# Minibinder mutations against a Corynebacterium polysaccharide deacetylase

Target sequence: MRRTRFFTHSLAALTLAVSTALPSVATAAELPKLPAPGIPAPQLQVPADVRKEIDRIEEDAYNALPKELQNNPIFAGSSRPQAPRSKDKKKPSAKDNKQGADKHHKSNQHSQSVADAACSNCVAVTYDDGPGELTAQVLDTLKAKDAHASFMVLAPKAYAHPELLRRMKAEGHTVGNHTATHPELDKLPAGQVDGEIKAGAAAIKAATGDSPRWLRPPYGATNNTVYKAAQANGQAQALWSVDTLDWKDRNTDHVCRAAVDGAQPGAIILMHDIHPTTVAATDCVIDGLRAKGLEPVSLDRLIPNPEAGRQYLNR

Starting binder: SLEEFLRRLPAELRAEILAEIERSPSISAERKRRVWAESPDPLAAAAEDIRNDPALFEAMRRVVRAAA

A model of the two together, with the target as the first chain:
Amino acid sequence: MRRTRFFTHSLAALTLAVSTALPSVATAAELPKLPAPGIPAPQLQVPADVRKEIDRIEEDAYNALPKELQNNPIFAGSSRPQAPRSKDKKKPSAKDNKQGADKHHKSNQHSQSVADAACSNCVAVTYDDGPGELTAQVLDTLKAKDAHASFMVLAPKAYAHPELLRRMKAEGHTVGNHTATHPELDKLPAGQVDGEIKAGAAAIKAATGDSPRWLRPPYGATNNTVYKAAQANGQAQALWSVDTLDWKDRNTDHVCRAAVDGAQPGAIILMHDIHPTTVAATDCVIDGLRAKGLEPVSLDRLIPNPEAGRQYLNR
Amino acid sequence: SLEEFLRRLPAELRAEILAEIERSPSISAERKRRVWAESPDPLAAAAEDIRNDPALFEAMRRVVRAAA
Repeated sequence: MRRTRFFTHSLAALTLAVSTALPSVATAAELPKLPAPGIPAPQLQVPADVRKEIDRIEEDAYNALPKELQNNPIFAGSSRPQAPRSKDKKKPSAKDNKQGADKHHKSNQHSQSVADAACSNCVAVTYDDGPGELTAQVLDTLKAKDAHASFMVLAPKAYAHPELLRRMKAEGHTVGNHTATHPELDKLPAGQVDGEIKAGAAAIKAATGDSPRWLRPPYGATNNTVYKAAQANGQAQALWSVDTLDWKDRNTDHVCRAAVDGAQPGAIILMHDIHPTTVAATDCVIDGLRAKGLEPVSLDRLIPNPEAGRQYLNR
Repeated sequence: SLEEFLRRLPAELRAEILAEIERSPSISAERKRRVWAESPDPLAAAAEDIRNDPALFEAMRRVVRAAA
């Protein structure tokens, strides 16, 4: 199956990721100021030519419905009186303009003390493809163990679960960008790579108020085009040095052993919080890492000043 | 086709439409978890779900209209 063959080739992509050393660019350093209070955030605009195609495609999509549904008044037409329920009208960036809310987190004081003492042996546990219905269990376990991780999220899931992203941020985890449609970025033209990166970033910013500093290319599929797009969007690339193969093994004990046995200081460990067996392994992973003298921290703590575009398999 | 329609949308708008699938109770939790990692064409899979579910089709219409 193509996904299975692709995972085996992801290891080859990791070896290519080591070669980049380009300096970061300042393109993300000057984010636009939030609009003045009482002014709605900039709306997502559909280009006029795409709008014409939307109208045509909407008619074609309606006509493709089974005939029983075509005659249903609920689906009969867009001409029914219905006020726009636009998120562009209800998405006020002004509600998220409290940039100083982070200084009211006392967790940074406690985390910084502990992390400074242990950071020479820090590792990053990372979870791809969420958030979803299992993600809260991972967060509960991390909180109970006073450990931190990183979540590389998909844009549709971020829009569907914005409160989980807010919880990740509030509890000291990194929220990173895993694109919108999970494509092999190294097979896309530059404009589509940029679109995927921007869509993931927009979803994360909508939920948390912050733009992500980390991109994880799906499958680790990256090249110079992806490097340049990540750099232009102010994002470093998080690859991994430990692959648990949790998606394949679907076995909690095997996932835990792979994570713990593979870990060294500075490791980035790949897991997926979409698998019940992986979620169940979180407790064992944290305890096993600590038994080796390793401390699980967020990517932002492990690599606090990442160079935009640069690929990191580890610290 | 609906697949082609989804591919031609601005990526942010496409992600908002796809989030309606994630919220839908008619799509199994297993499908939601695995479609992005395991389908060879996640957009074709999403189009199939929308085509077969009138509530998802209407949700797509609402997202598109709100962006206009």

The site spans a helical stretch of the target around Ile54 and Glu58, a patch around Pro156 and Tyr159, and loops bearing Thr181, Arg250 and Ile274. All structures and binding changes here are computed, and none is confirmed by measurement.

## F5Y/A66H

Binder Phe5 rests against target Ile54 and Ile57, while Ala66 makes no lasting contact. Introduced into the binder, F5Y/A66H lowers predicted affinity. No reliable pose emerges. A hydroxyl may suit the isoleucines poorly, but His66 could also be responsible.

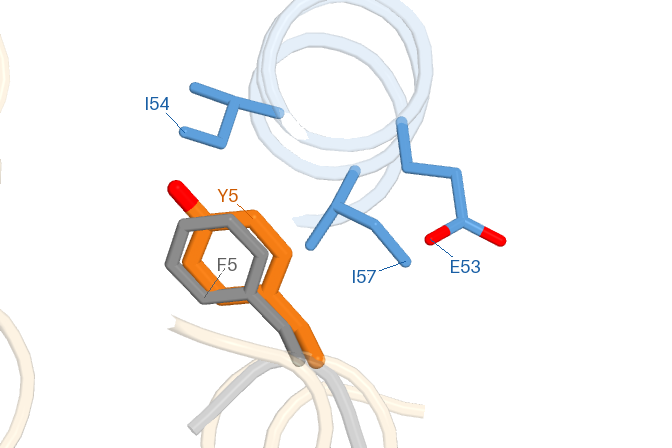
F5Y overlaid on the earlier pose near target Glu53, Ile54 and Ile57, with the old side chain gray, the new orange and target residues blue. Throughout, dashed lines are the polar contacts of just the one model drawn; some don't hold up in repeat predictions, and the text doesn't count them.

## A68P

The binder's last residue, Ala68, touches target Arg51. In the A68P variant, the modelled hold on the target is weaker. Its placement is uncertain; proline may distort the end of the preceding helix.

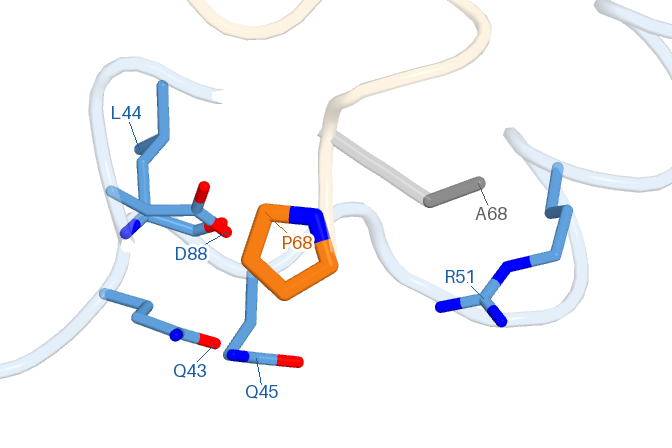
A68P overlaid on the earlier pose near target Leu44 and Arg51.

## L9F/R23P

Binder Leu9 contacts target Ile54. Binder Arg23 lies against target Ala160 and hydrogen-bonds to the Tyr159 backbone. The L9F/R23P pair severely compromises predicted affinity, leaving no dependable pose. Proline cannot supply that hydrogen bond and phenylalanine may crowd its neighbours, so either could be the cause.

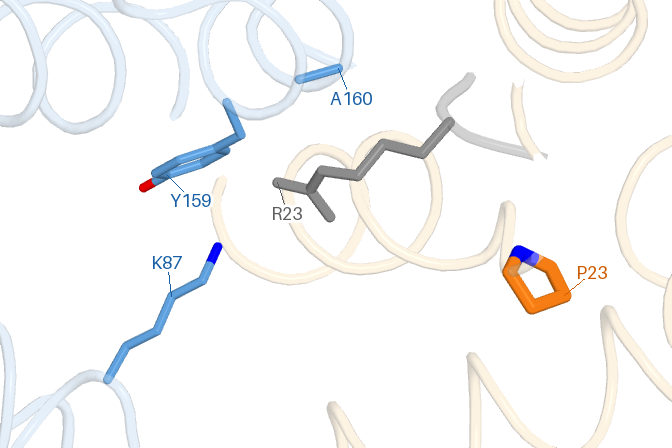
R23P overlaid on the earlier pose near target Tyr159 and Ala160.

## A19R/P42S

Binder Ala19 sits against target Pro156 and Tyr159, and binder Pro42 grazes target Thr181. Together, A19R/P42S gives a much lower computed affinity. The complex cannot be placed with confidence. Arginine may be too large for alanine's space, though its effect cannot be separated from the serine's.

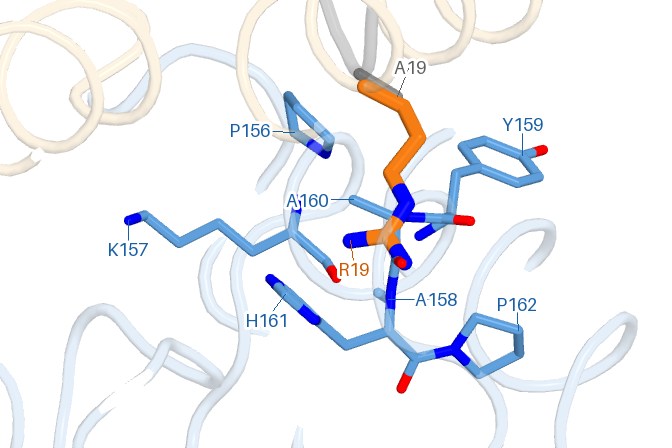
A19R overlaid on the earlier pose near target Pro156 and Tyr159.

## P42K

Here Pro42, in the binder's fourth helix and only brushing target Thr181, changes alone. In the P42K variant, the predicted hold is far weaker, with no trustworthy pose. So light a contact hardly explains this; the proline may help shape the binder.

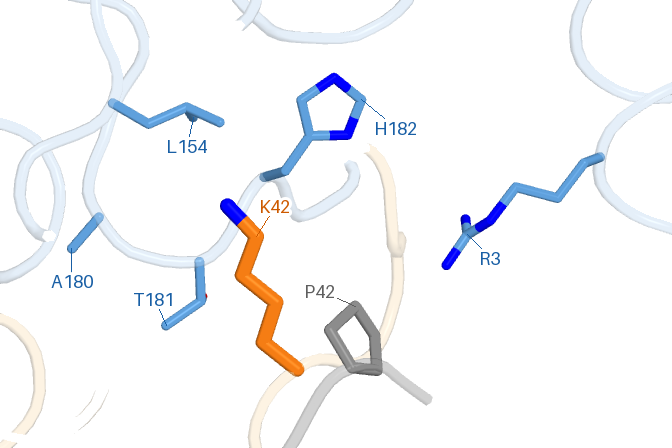
P42K overlaid on the earlier pose near target Thr181 and His182.

## E16L

Glu16, in the binder's second helix, lies against target Tyr159. The E16L mutation greatly boosts predicted affinity, and this mutant becomes the best design so far.

Leu16 keeps the tyrosine contact and reaches target Pro40 and Ala41. A nonpolar side chain probably suits these surfaces better than a carboxylate, which is costly to bury. The pose shifts, with binder Glu12 leaving target Ala199 and Ala202 and hydrogen-bonding to Tyr159, and binder Leu9 leaving target Ile54.

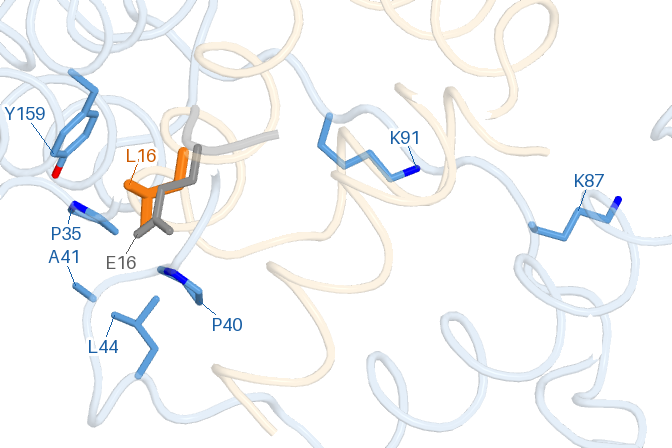
E16L with target Pro40, Ala41 and Tyr159.

## F5L/F57W

In the E16L design, binder Phe5 touches target Glu53, Ile54 and Ile57, and binder Phe57 touches target Glu58 and Ala61. Adding F5L/F57W sharply reduces expected affinity. No credible pose results. Shrinking one side chain or enlarging the other could spoil the fit along this target helix.

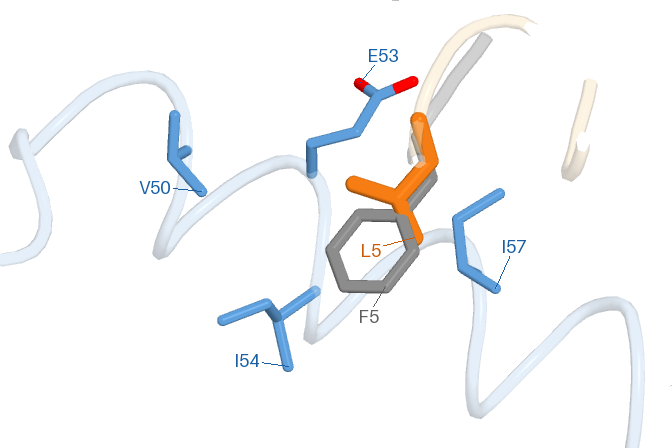
F5L overlaid on the earlier pose near target Glu53, Ile54 and Ile57.

## V64I

Val64, in the binder's last helix, meets target Ile54. In the V64I variant, the computed hold is weaker than with E16L alone. Ile64 meets target Ile57 instead, and binder Leu13 loses target Leu44 as the pose moves. The extra methyl group may push the helix out of its preferred position.

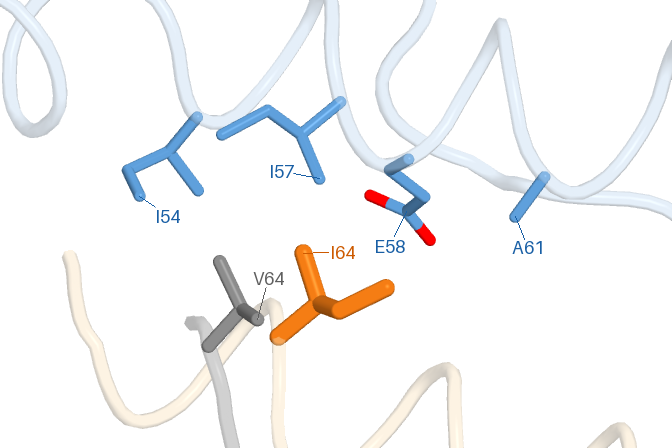
V64I with target Ile54 and Ile57.

## A11V/A37E

Binder Ala11 contacts target Gly195, while Ala37, in a binder loop, skims target Asp129 and Ile274. The A11V/A37E pair strongly boosts predicted affinity and is carried forward with E16L as the best design so far.

Val11 covers target Gly195 and Ala199. Glu37 forms a salt bridge with target Arg250 and lies against His275. In the shifted pose, binder Trp36 and Pro42 settle against target His182 and Thr181, respectively, although binder Arg14 loses its salt bridge to target Glu196. Fuller nonpolar packing and the new charge pair are both plausible contributors, and neither is tested alone.

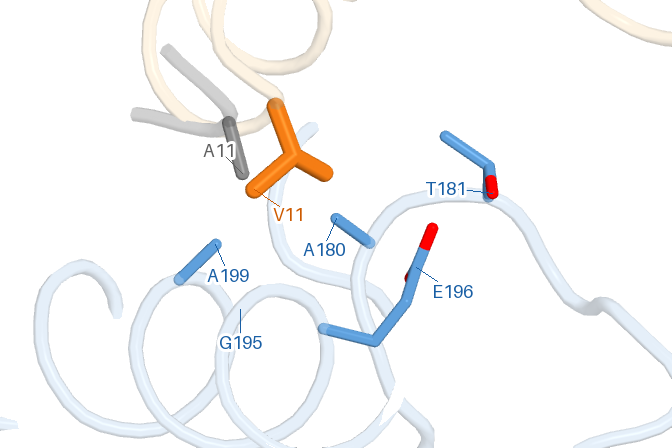
A11V with target Gly195 and Ala199.

## L16E/E37S

Binder Leu16 now rests on target Tyr159, and binder Glu37 pairs with target Arg250. Introduced into this design, L16E/E37S gives a far lower predicted affinity. Glu16 still touches the tyrosine, but Ser37 only grazes target Asp129 and Ile274, and binder Trp36 slips off target Pro156 and Lys157. The earlier E16L result suggests that the reversion hurts, and losing the salt bridge may add to the cost.

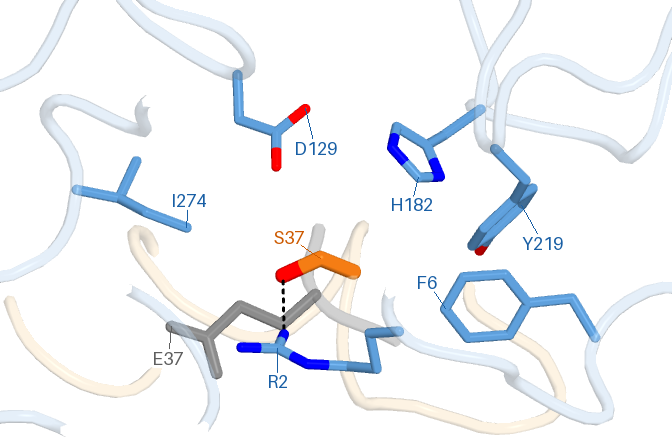
E37S, with the old binder overlaid on the new pose, near target Asp129 and Ile274.

## L9I

Leu9, between the binder's first two helices, makes only marginal contact with target Val50. In the L9I variant, the modelled hold is much weaker. Ile9 is just as marginal, so local contacts do not explain the loss. Branching nearer the backbone may disturb the binder's own packing; binder Trp36 loses target Lys157, and binder Pro42 loses target Thr181.

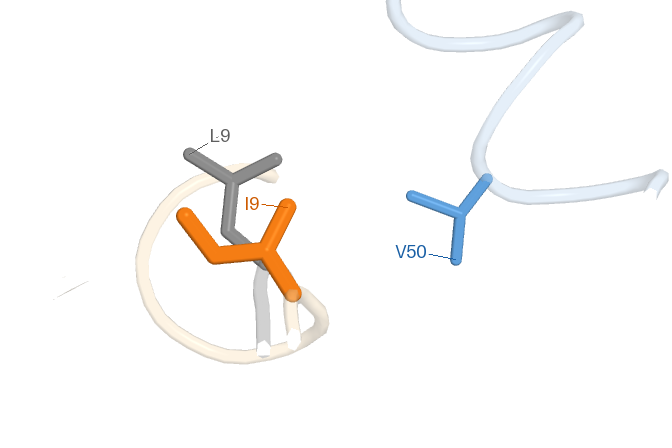
L9I with target Val50.

## E12I

Binder Glu12 lies against target Leu44. The E12I mutation leaves predicted affinity about the same and is not kept. Ile12 contacts target Ala199 instead, while binder Arg61 loses its salt bridge to target Glu58 and binder Phe57 leaves target Ala61. The gain and losses may cancel.

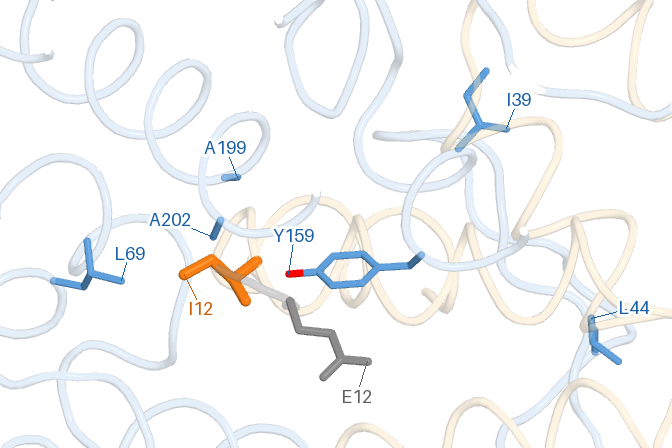
E12I with target Leu44 and Ala199.

## F57L/R62I

Binder Phe57 contacts target Glu58 and Ala61, whereas Arg62 has no stable partner on the target. Introducing F57L/R62I greatly reduces computed affinity. Leu57 touches target Ala61 and Leu65, Ile62 stays out of the interface, and binder Pro42 loses target Thr181. Leucine may fit less well than the phenyl ring, or isoleucine may unsettle the helix.

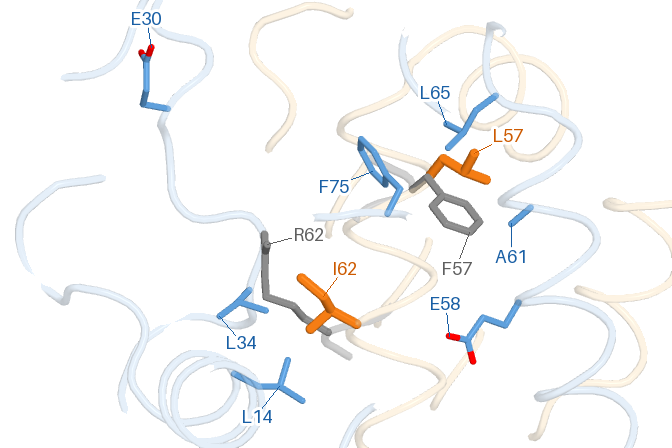
F57L/R62I with target Glu58, Ala61 and Leu65.

## E37R/P54K

Binder Glu37 engages target Arg250 and His275, and binder Pro54 sits on target Phe75. In the E37R/P54K variant, the predicted hold is weaker. Arg37 forms a salt bridge with target Asp129 and touches Ile274, while Lys54 moves to target Leu69. Binder Trp36 and Pro42 lose their contacts with target His182 and Thr181, respectively. The substitute charge pair apparently fails to offset these changes, though either mutation could drive the decline.

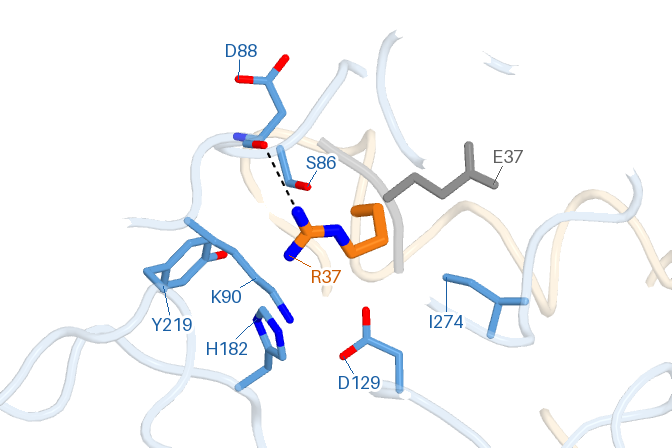
E37R with target Asp129 and Ile274.

## The resulting design

The best design overall is A11V/E16L/A37E, with a confidently modelled interface and much higher predicted affinity than the start.

Final binder: SLEEFLRRLPVELRALILAEIERSPSISAERKRRVWEESPDPLAAAAEDIRNDPALFEAMRRVVRAAA

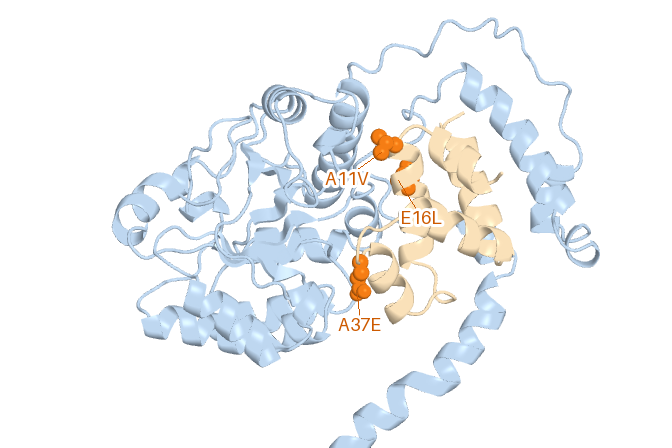
The final complex, with the target pale blue, the binder pale orange and the mutated side chains as orange spheres.

## What the target wants

The predictions favor nonpolar packing along the binder's second helix, most clearly leucine at 16 against target Tyr159. The best design keeps a small Ala19 beside that tyrosine and Arg23 bonded to its backbone. Valine at 11, over target Gly195 and Ala199, and glutamate at 37, facing target Arg250, are favored as a pair.

Binder Phe5, Phe57 and Val64 cover the target helix running through Ile54 and Ala61. Binder Trp36 lies among target Leu154, Pro156 and His182, and binder Arg8, Arg33 and Arg61 pair with target Glu53, Glu133 and Glu58, respectively. These last four binder residues are never mutated, so their importance is inferred from contacts.

The predictions argue against glutamate at 16, isoleucine at 9 or 64, lysine at 42 and proline at 68. Replacements of Phe5, Ala19, Arg23, Pro54 and Phe57 also fare poorly, though only in double mutants. Even binder residues that scarcely reach the target, such as Leu9 and Pro42, appear worth preserving.